Student: The target is a CdiI immunity protein domain-containing protein, or possibly one domain of it: MEKINISELDDLVKIYFGQDHDLIVNGIEIEPKIEAYIAASHKGQKHALIADIELFLEECDDLEKDFDARYEYDFGPELWGTTAGAFLSLVREKVSKALQDEDH

The starting binder is a nanobody: QVQLVESGGGLVQTGDSLRLSCAASGRTSIIGLMGWFRQAPGKERELVAAINWSSGTTYYADFAKGRFTISRDNAKNMLYLRMSSLKPEDTAVYYCAADRLDVITGNPNLWNYWGQGTQVTVSS

Predicted starting complex, target first:
């Protein structure tokens, strides 16, 4: 798990949901932070984020444990009222919709 | 890591019923969501119905409500789609699909695992 290159997912989590998350978008709600990422990122970054999520999902054995182990010091989904599965589902859906909108 | 094999397709007449089956094998413990998509010639794949694998919560596309029933047998790792009151518009290749995540999405590009498809043809 730690060996896989998923730098765009790492950046999303560490920048928008890490210790300084309030400096990016004020508050603790998940959707505004995902929307801020979408607004600030290029099409290539969005494609990379989707690919990183799919690679993480393919490589993990226990989704919740592996997510928590990777982001232990950055982001605890439980503290934000979600799970790793629900969080990744929301990110994947919103970013994919944004890519679809950009292509049309 | 997960293999899906559909069966039960065929040629039927308008008004008939048909049951599709999907056998899941491999790392079935990671399945969060299973569902059925269909693709008519010249059209995009579209979600027909889905079921959250652990909770059993179901979802149906509008065209399927009242006519189709999705169900599962967790002991056998089987997914089913019972289709009744079939119409010529239901003619399509039907695909079994599975996702590691368990939140419903109609975007076929986001589902991790796919079967080969089974043809359903409804004659007038």
């Amino acid at each position: 798990m730690e060996k896989i290159n998923i730098s765009e997912l790492d950046d999303l989590v560490k920048i928008y949901f890490g210790q300084d998350h309030d400096l990016i978008v004020n508050g603790i709600e998940i959707e505004p932070k995902i929307e801020a990422y979408i607004a600030a990122s290029h099409k290539g970054q969005k494609h990379a984020l989707i690919a990183d999520i799919e690679l993480f999902l393919e490589e993990c054995d226990d989704l919740e444990k592996d997510f928590d182990a990777r982001y232990e010091y950055d982001f605890g989904p439980e503290l934000w009222g979600t799970t790793a599965g629900a969080f990744l589902s929301l990110v994947r859906e919103k970013v994919s919709k944004a890519l679809q909108d950009e292509d049309h | 890591q997960v293999q899906l094999v559909e069966s039960g397709g065929g040629l039927v007449q308008t008004g008939d019923s048909l049951r599709l089956s999907c056998a899941a094998s491999g790392r079935t413990s990671i399945i969060g969501l299973m569902g059925w998509f269909r693709q008519a010639p010249g059209k995009e794949r579209e979600l027909v119905a889905a079921i959250n694998w652990s909770s059993g919560t179901t979802y149906y596309a509008d065209f399927a409500k009242g006519r189709f029933t999705i169900s599962r047998d967790n002991a056998k790792n089987m997914l089913y789609l019972r289709m009744s009151s079939l119409k010529p518009e239901d003619t399509a290749v039907y695909y079994c699909a599975a996702d590691r995540l368990d939140v419903i999405t109609g975007n076929p590009n986001l589902w991790n695992y796919w079967g080969q498809g089974t043809q359903v043809t409804v004659s007038s």

What is the site like?

Tutor: It is mostly helical. Target Leu57 and Leu88 offer hydrophobic surface, among polar and charged residues such as Glu54, Ser89, Arg92 and Glu93, with Cys60 and Asp61 in an adjoining loop. The nanobody engages it chiefly through CDR3, while Arg27 in CDR1 forms a salt bridge with target Asp61. Numbering is sequential along each chain. All structures and binding effects here are a model's predictions, presumably sensible but not measured.

Student: Every mutation is in the nanobody, and each variant is compared with the baseline, the best design so far. What does p.Thr105Lys do? Thr105 hydrogen-bonds to target Glu93.

Tutor: It is predicted to bind more weakly, and has no reliable pose. Lysine could complement glutamate's charge, but may be too long to replace threonine's short-range bond. The starting design remains the baseline.

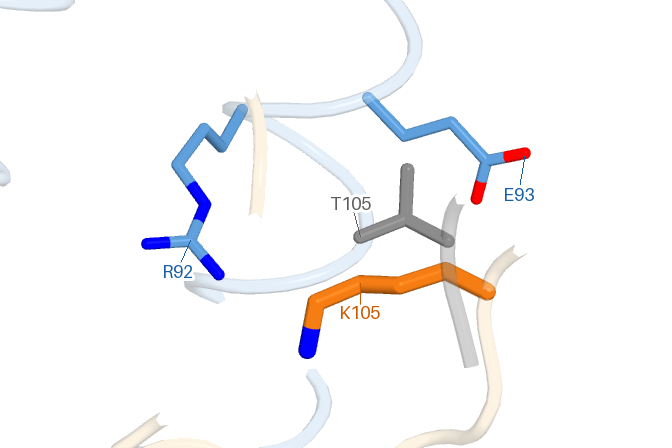
Close-up of p.Thr105Lys near target Arg92 and Glu93, with the old side chain gray, the new one orange and target residues blue. In every panel, a dashed line is a polar contact in that particular model; the description keeps to bonds found in a majority of the models.

Student: And p.Asp99Tyr/p.Leu110Phe/p.Asn112Gly? Asp99 forms a salt bridge with target Arg92, and Asn112 hydrogen-bonds to Glu54. Leu110 rests against Arg92, Glu93 and Ser96, its backbone bonding to Arg92.

Tutor: The modelled interface deteriorates, leaving the placement uncertain. Losing the charge, losing the polar side chain or adding bulk could each be responsible.

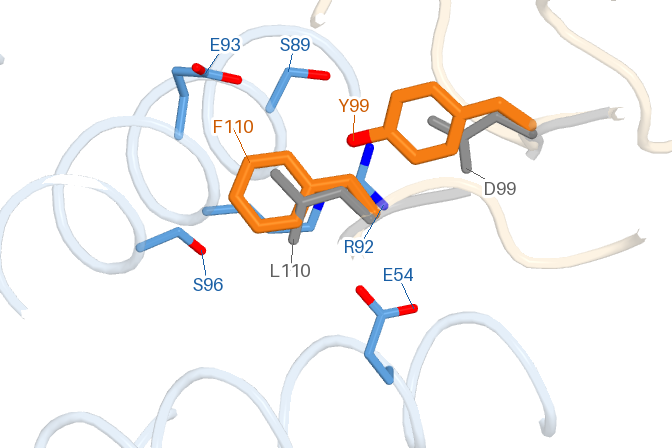
p.Asp99Tyr/p.Leu110Phe, overlaid on the baseline pose near target Glu54, Arg92 and Glu93.

Student: What about p.Asp99Thr alone, at that salt bridge?

Tutor: It is predicted to diminish binding, and no clear pose emerges. Threonine is polar but neutral, so pairing with target Arg92 probably requires the negative charge.

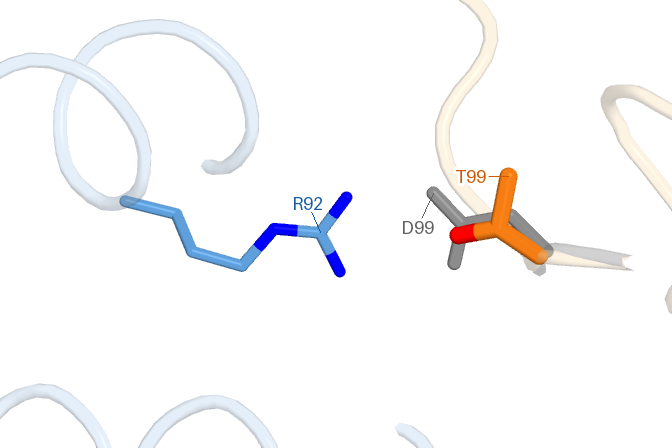
p.Asp99Thr, overlaid on the baseline pose beside target Arg92.

Student: How does p.Asp99Met/p.Thr105Ser fare, changing the partners of target Arg92 and Glu93?

Tutor: It is inferior by the score, with no dependable placement. Serine keeps a hydroxyl, whereas methionine cannot form a salt bridge. That makes position 99 the likelier cause, though serine is not tested separately.

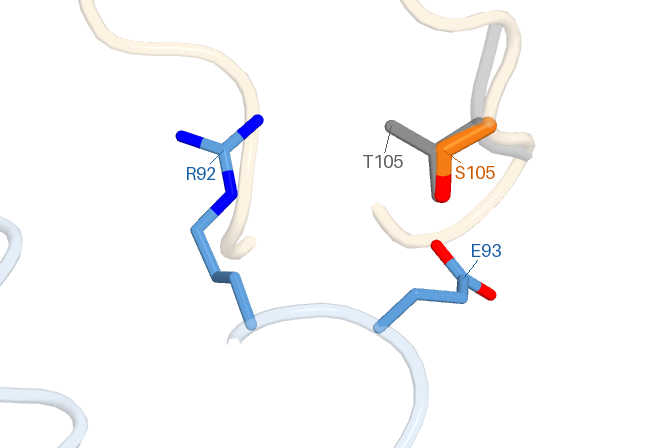
p.Thr105Ser, overlaid on the baseline pose near target Arg92 and Glu93.

Student: Next is p.Arg100Tyr/p.Leu101Glu/p.Asn107Asp. Arg100 hydrogen-bonds to the backbone of target Leu57, Cys60 and Asp61, and leans on Leu57 and Cys60. Leu101 nestles among Leu57, Leu88, Ser89 and Arg92, while Asn107 only grazes Ser96.

Tutor: This variant is predicted to bind more weakly, and its position is unresolved. Burying glutamate against leucines is probably costly, and tyrosine lacks arginine's array of hydrogen-bond donors.

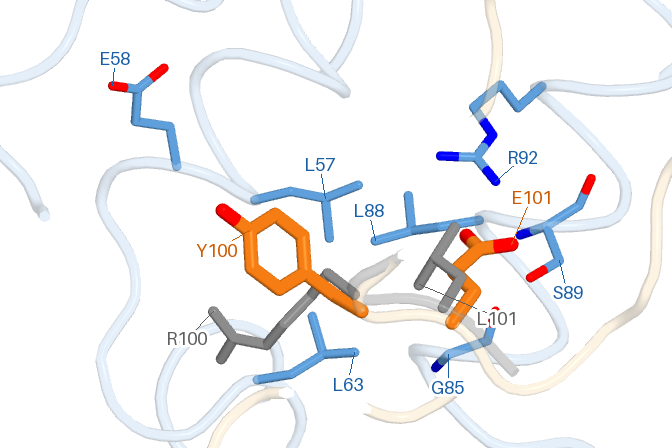
p.Arg100Tyr/p.Leu101Glu, overlaid on the baseline pose near target Leu57, Leu88 and Arg92.

Student: And p.Arg100Lys/p.Leu110Asn? Arg100 grips the target backbone, and Leu110 lies against target Arg92.

Tutor: The modelled interface deteriorates, with no trustworthy pose. Lysine keeps the charge but not arginine's broad bonding head, and asparagine gives up hydrophobic contact. Either could matter.

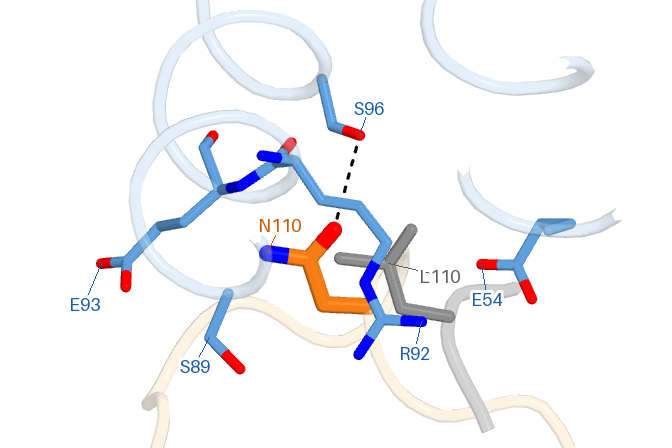
p.Leu110Asn beside target Arg92, Glu93 and Ser96.

Student: What of p.Arg100Pro/p.Asn107Asp, replacing that same arginine and the residue grazing target Ser96?

Tutor: The pair is predicted to diminish binding, and the docking is uncertain. Proline cannot donate hydrogen bonds, and aspartate might be repelled by target Glu93.

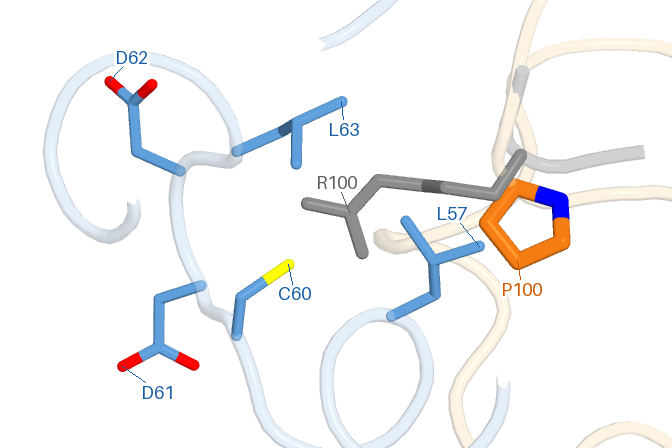
p.Arg100Pro near target Leu57, Cys60 and Asp61.

Student: Does p.Thr105Tyr suit the position that bonds to target Glu93?

Tutor: It is inferior by the score and lacks a convincing pose. Tyrosine carries its hydroxyl much farther from the backbone. Like lysine, it may be too large here.

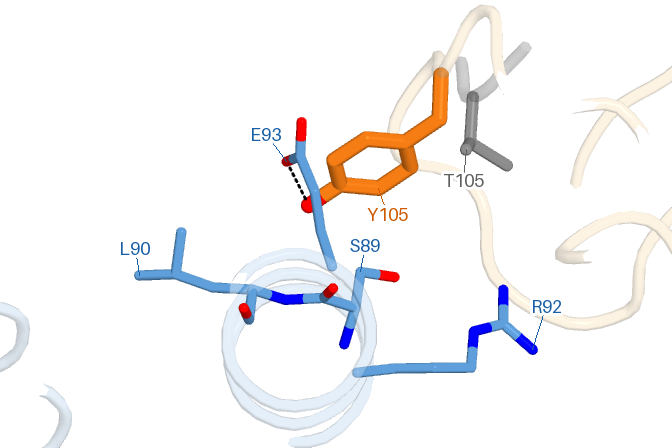
p.Thr105Tyr near target Ser89, Arg92 and Glu93.

Student: How about p.Leu101Val/p.Asn107Tyr? Leu101 meets the target's leucines, and Asn107 skims its Ser96.

Tutor: Binding is predicted to be weaker, with no settled placement. Valine may not reach far enough into the hydrophobic patch, or tyrosine may crowd the edge.

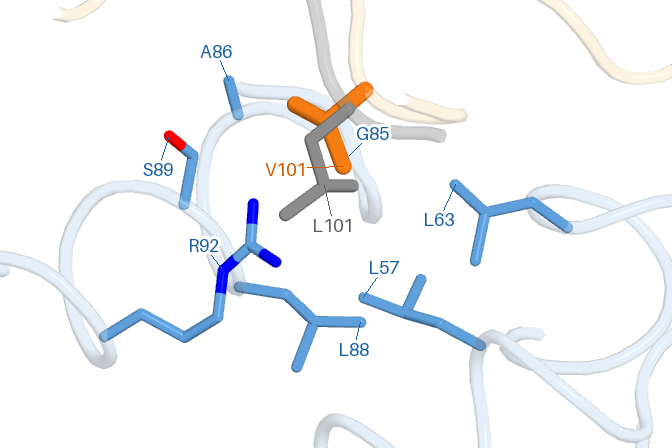
p.Leu101Val near target Leu57, Leu88, Ser89 and Arg92.

Student: Then p.Thr105Leu/p.Leu110Met, where both old residues contact target Glu93?

Tutor: The modelled interface deteriorates, and the pose is unreliable. Leucine has no hydroxyl for Glu93, a plausible cause, although the more flexible methionine could contribute.

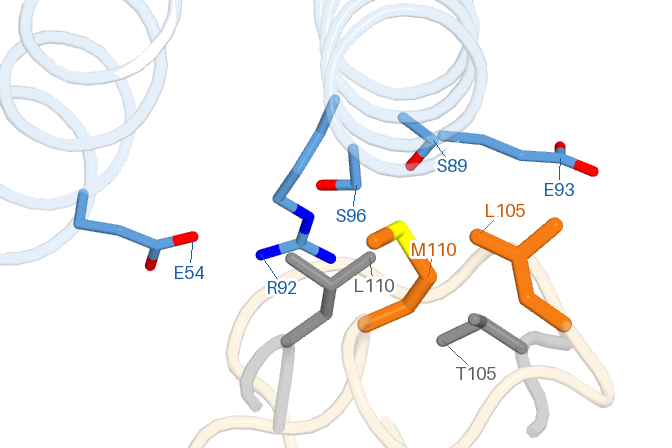
p.Thr105Leu/p.Leu110Met beside target Arg92, Glu93 and Ser96.

Student: What happens with p.Arg100Val/p.Leu101Trp/p.Val103Thr? Arg100 and Leu101 both touch target Leu57, and Val103 sits against Ser89.

Tutor: It is predicted to bind more weakly, and cannot be placed with confidence. Valine forfeits arginine's hydrogen bonds and tryptophan may overfill leucine's space. Threonine's part is unknown.

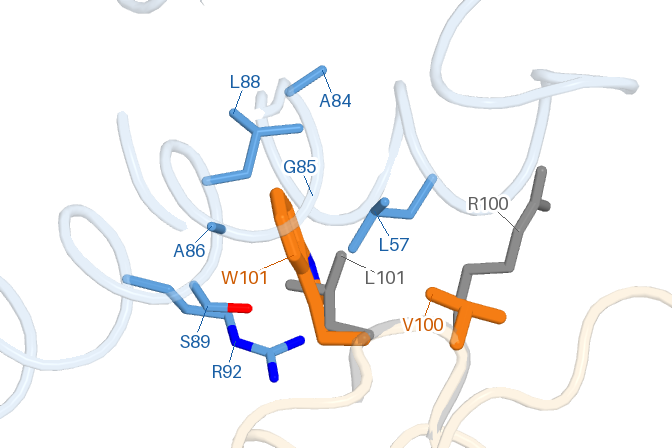
p.Arg100Val/p.Leu101Trp, overlaid on the baseline pose near target Leu57, Leu88 and Arg92.

Student: And p.Arg100Val/p.Leu101Asn/p.Leu110His, at the residues covering target Leu57, Leu88 and Arg92?

Tutor: It is inferior by the score, with its docking left in doubt. Both binder leucines turn polar and the arginine is gone, so packing and hydrogen bonding probably suffer together.

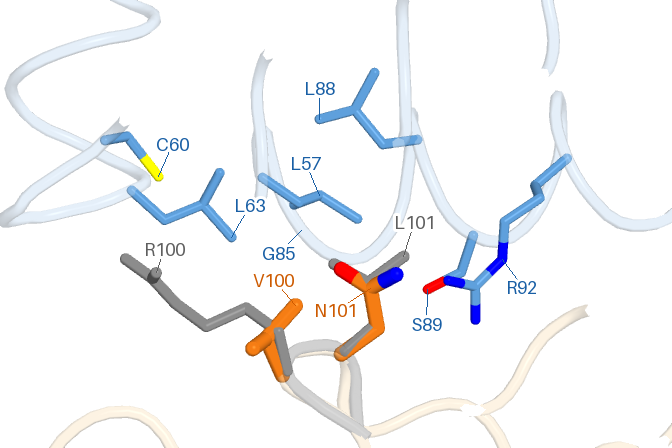
p.Arg100Val/p.Leu101Asn, overlaid on the baseline pose near target Leu57, Cys60 and Leu88.

Student: What about p.Val103Gly/p.Asn107Leu? Val103 rests on target Ser89, and Asn107 just reaches Ser96.

Tutor: This is predicted to boost binding and becomes the baseline. The backbone of Gly103 hydrogen-bonds to Ser89, while Leu107 brushes target Glu93, Ser96, Lys97 and Gln100. Removing valine's side chain may let the loop approach the helix, but the two effects cannot be separated.

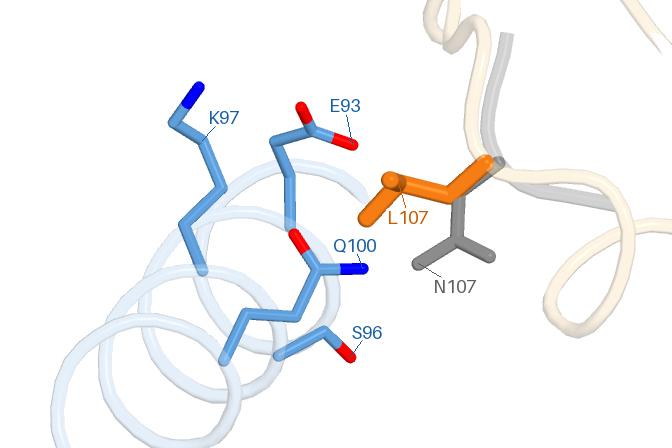
p.Asn107Leu near target Glu93, Ser96, Lys97 and Gln100.

Student: And p.Asp102Pro? Asp102 makes only faint contact with target Ser89.

Tutor: The modelled interface improves, so proline is carried forward. It packs against target Gly85, where the lack of a side chain leaves room, and may stiffen the loop. That apparently outweighs some losses: Leu101 leaves Gly85, and Arg100 loses its packing on Cys60 and its bond to the Asp61 backbone.

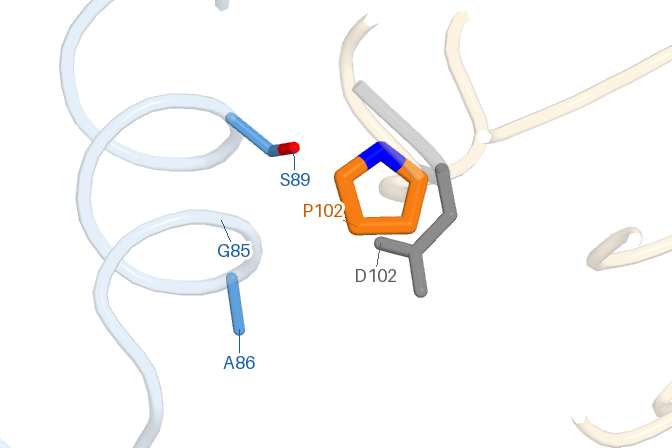
p.Asp102Pro beside target Gly85, Ala86 and Ser89.

Student: How does p.Asp99Asn/p.Asn112Thr do? Asp99 pairs with target Arg92, and Asn112 bonds to Glu54.

Tutor: It is predicted to bind much more weakly, with no credible pose, so the baseline stands. Asparagine keeps aspartate's shape without its charge, again pointing to the salt bridge. Threonine may also fall short of Glu54.

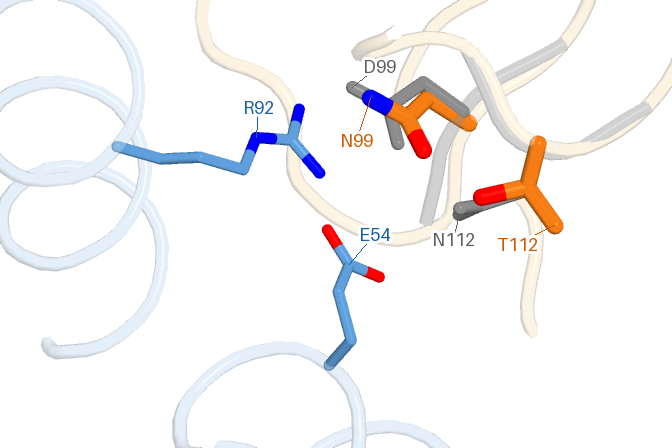
p.Asp99Asn/p.Asn112Thr, overlaid on the baseline pose near target Glu54 and Arg92.

Student: What does p.Leu107Ile do? In this baseline, Leu107 lies against target Glu93.

Tutor: Predicted binding is about the same, so leucine stays. Isoleucine leans on target Lys97 instead. This edge position seems to accept either shape.

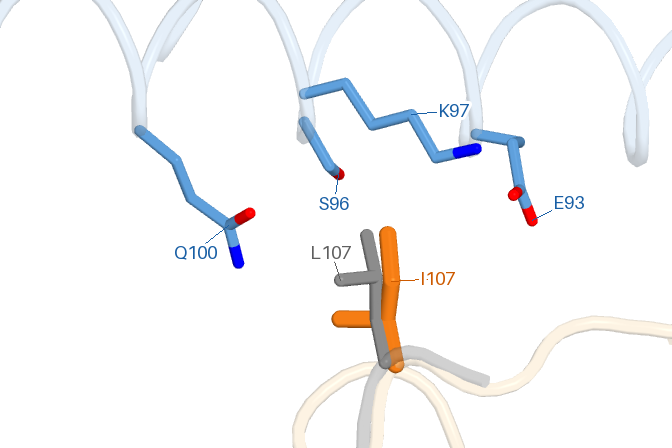
p.Leu107Ile near target Glu93, Ser96, Lys97 and Gln100.

Student: And p.Asn109Asp/p.Asn112His? Asn109 has no lasting target contact, while Asn112 bonds to target Glu54.

Tutor: The variant is superior by the score and takes over as baseline. His112 keeps the Glu54 bond, Asp109 still makes no stable contact, and Arg100 regains its Cys60 packing and Asp61 backbone bond. Histidine may meet the glutamate at a better angle, or aspartate may help shape the loop; neither is tested alone.

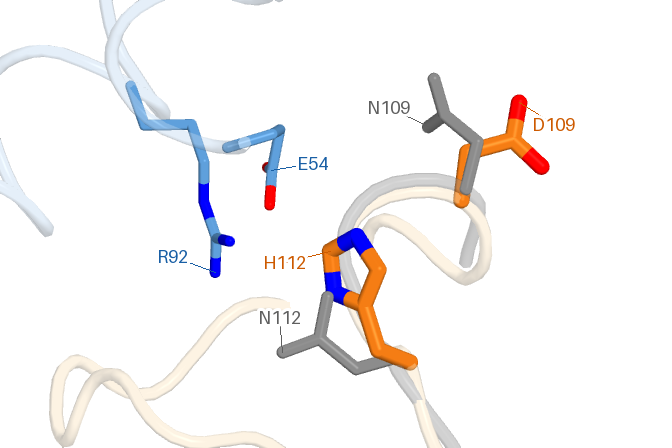
p.Asn109Asp/p.Asn112His with target Glu54 and Arg92.

Student: What about p.Leu33Ala/p.Gly106Glu/p.Leu107Ile? Leu33, in CDR1, and Gly106 have no consistent target contact, and Leu107 now rests on target Lys97.

Tutor: It is predicted to bind more tightly, and all three mutations are kept. Ala33 and Glu106 gain no regular contact, and Ile107 only skims target Glu93, Ser96, Lys97 and Gln100. Arg100 even loses its Cys60 contacts and its Asp61 backbone bond. The contacts do not explain the gain. Since isoleucine alone made little difference earlier, the other mutations may be acting indirectly.

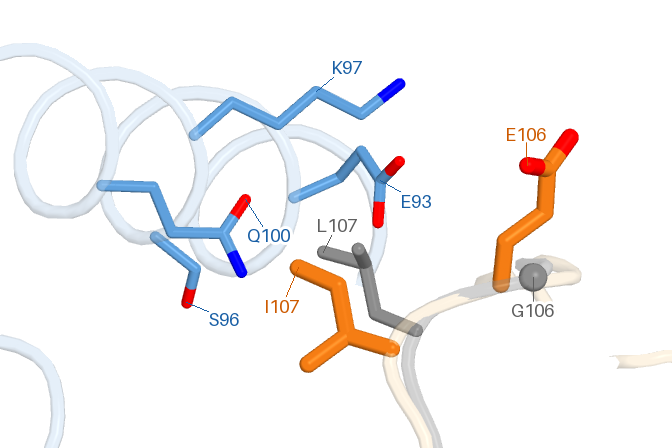
p.Gly106Glu/p.Leu107Ile near target Glu93, Ser96, Lys97 and Gln100.

Student: And p.Leu101Gln/p.His112Asp? Leu101 packs against target Leu57, Leu88, Ser89 and Arg92, and His112 bonds to Glu54.

Tutor: The modelled interface deteriorates sharply, no reliable pose remains, and both mutations are dropped. Glutamine brings polarity to the hydrophobic patch, and aspartate would face Glu54's like charge. Either could be costly.

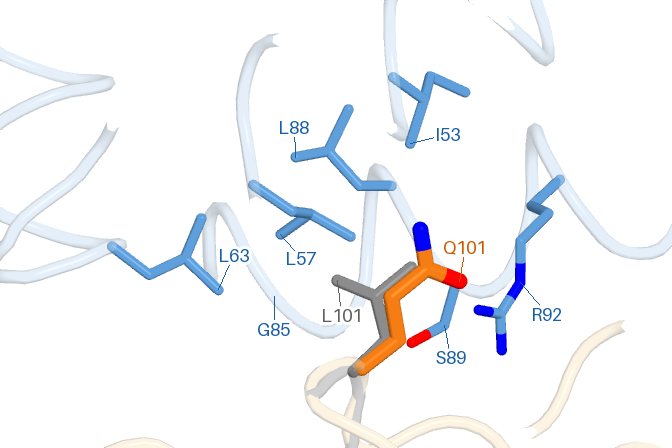
p.Leu101Gln, overlaid on the baseline pose near target Leu57, Leu88 and Arg92.

Student: Which design comes out best overall?

Tutor: The one carrying p.Leu33Ala/p.Asp102Pro/p.Val103Gly/p.Gly106Glu/p.Asn107Ile/p.Asn109Asp/p.Asn112His. It is predicted to bind far more tightly than the start, with a confidently modelled interface.

Its sequence is: QVQLVESGGGLVQTGDSLRLSCAASGRTSIIGAMGWFRQAPGKERELVAAINWSSGTTYYADFAKGRFTISRDNAKNMLYLRMSSLKPEDTAVYYCAADRLPGITEIPDLWHYWGQGTQVTVSS

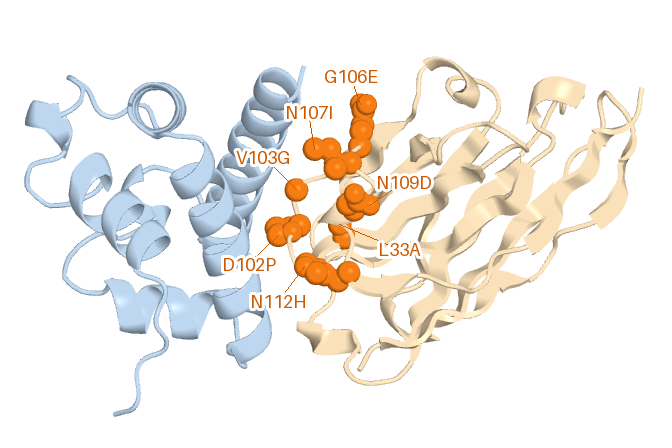
The whole final complex, with the target pale blue, the binder pale orange and side chains that differ from the start as orange spheres.

Student: So what does this target want from a binder?

Tutor: The predictions favor an interface carried by CDR3. They favor a negative charge at binder position 99 to pair with target Arg92, and a medium-sized hydrophobic residue, Leu101, against target Leu57 and Leu88. Arg100 packs on target Leu57 and bonds to its backbone, whereas its Cys60 and Asp61 contacts appear dispensable. Small, polar Thr105 suits target Glu93, Leu110 lies along Arg92 with a backbone bond to it, and a hydrogen-bond donor such as His112 suits Glu54.

They also favor a close approach to the helix, with binder Pro102 on target Gly85 and the Gly103 backbone bonding to Ser89. Position 107 takes leucine or isoleucine.

The clearest things to avoid are neutralizing binder position 99 and putting long or bulky side chains at 105. Replacing Arg100 or Leu110, making 101 polar or changing its size, and placing an acid at 112 also look unfavorable in the predictions, though these are seen only in combination with other mutations.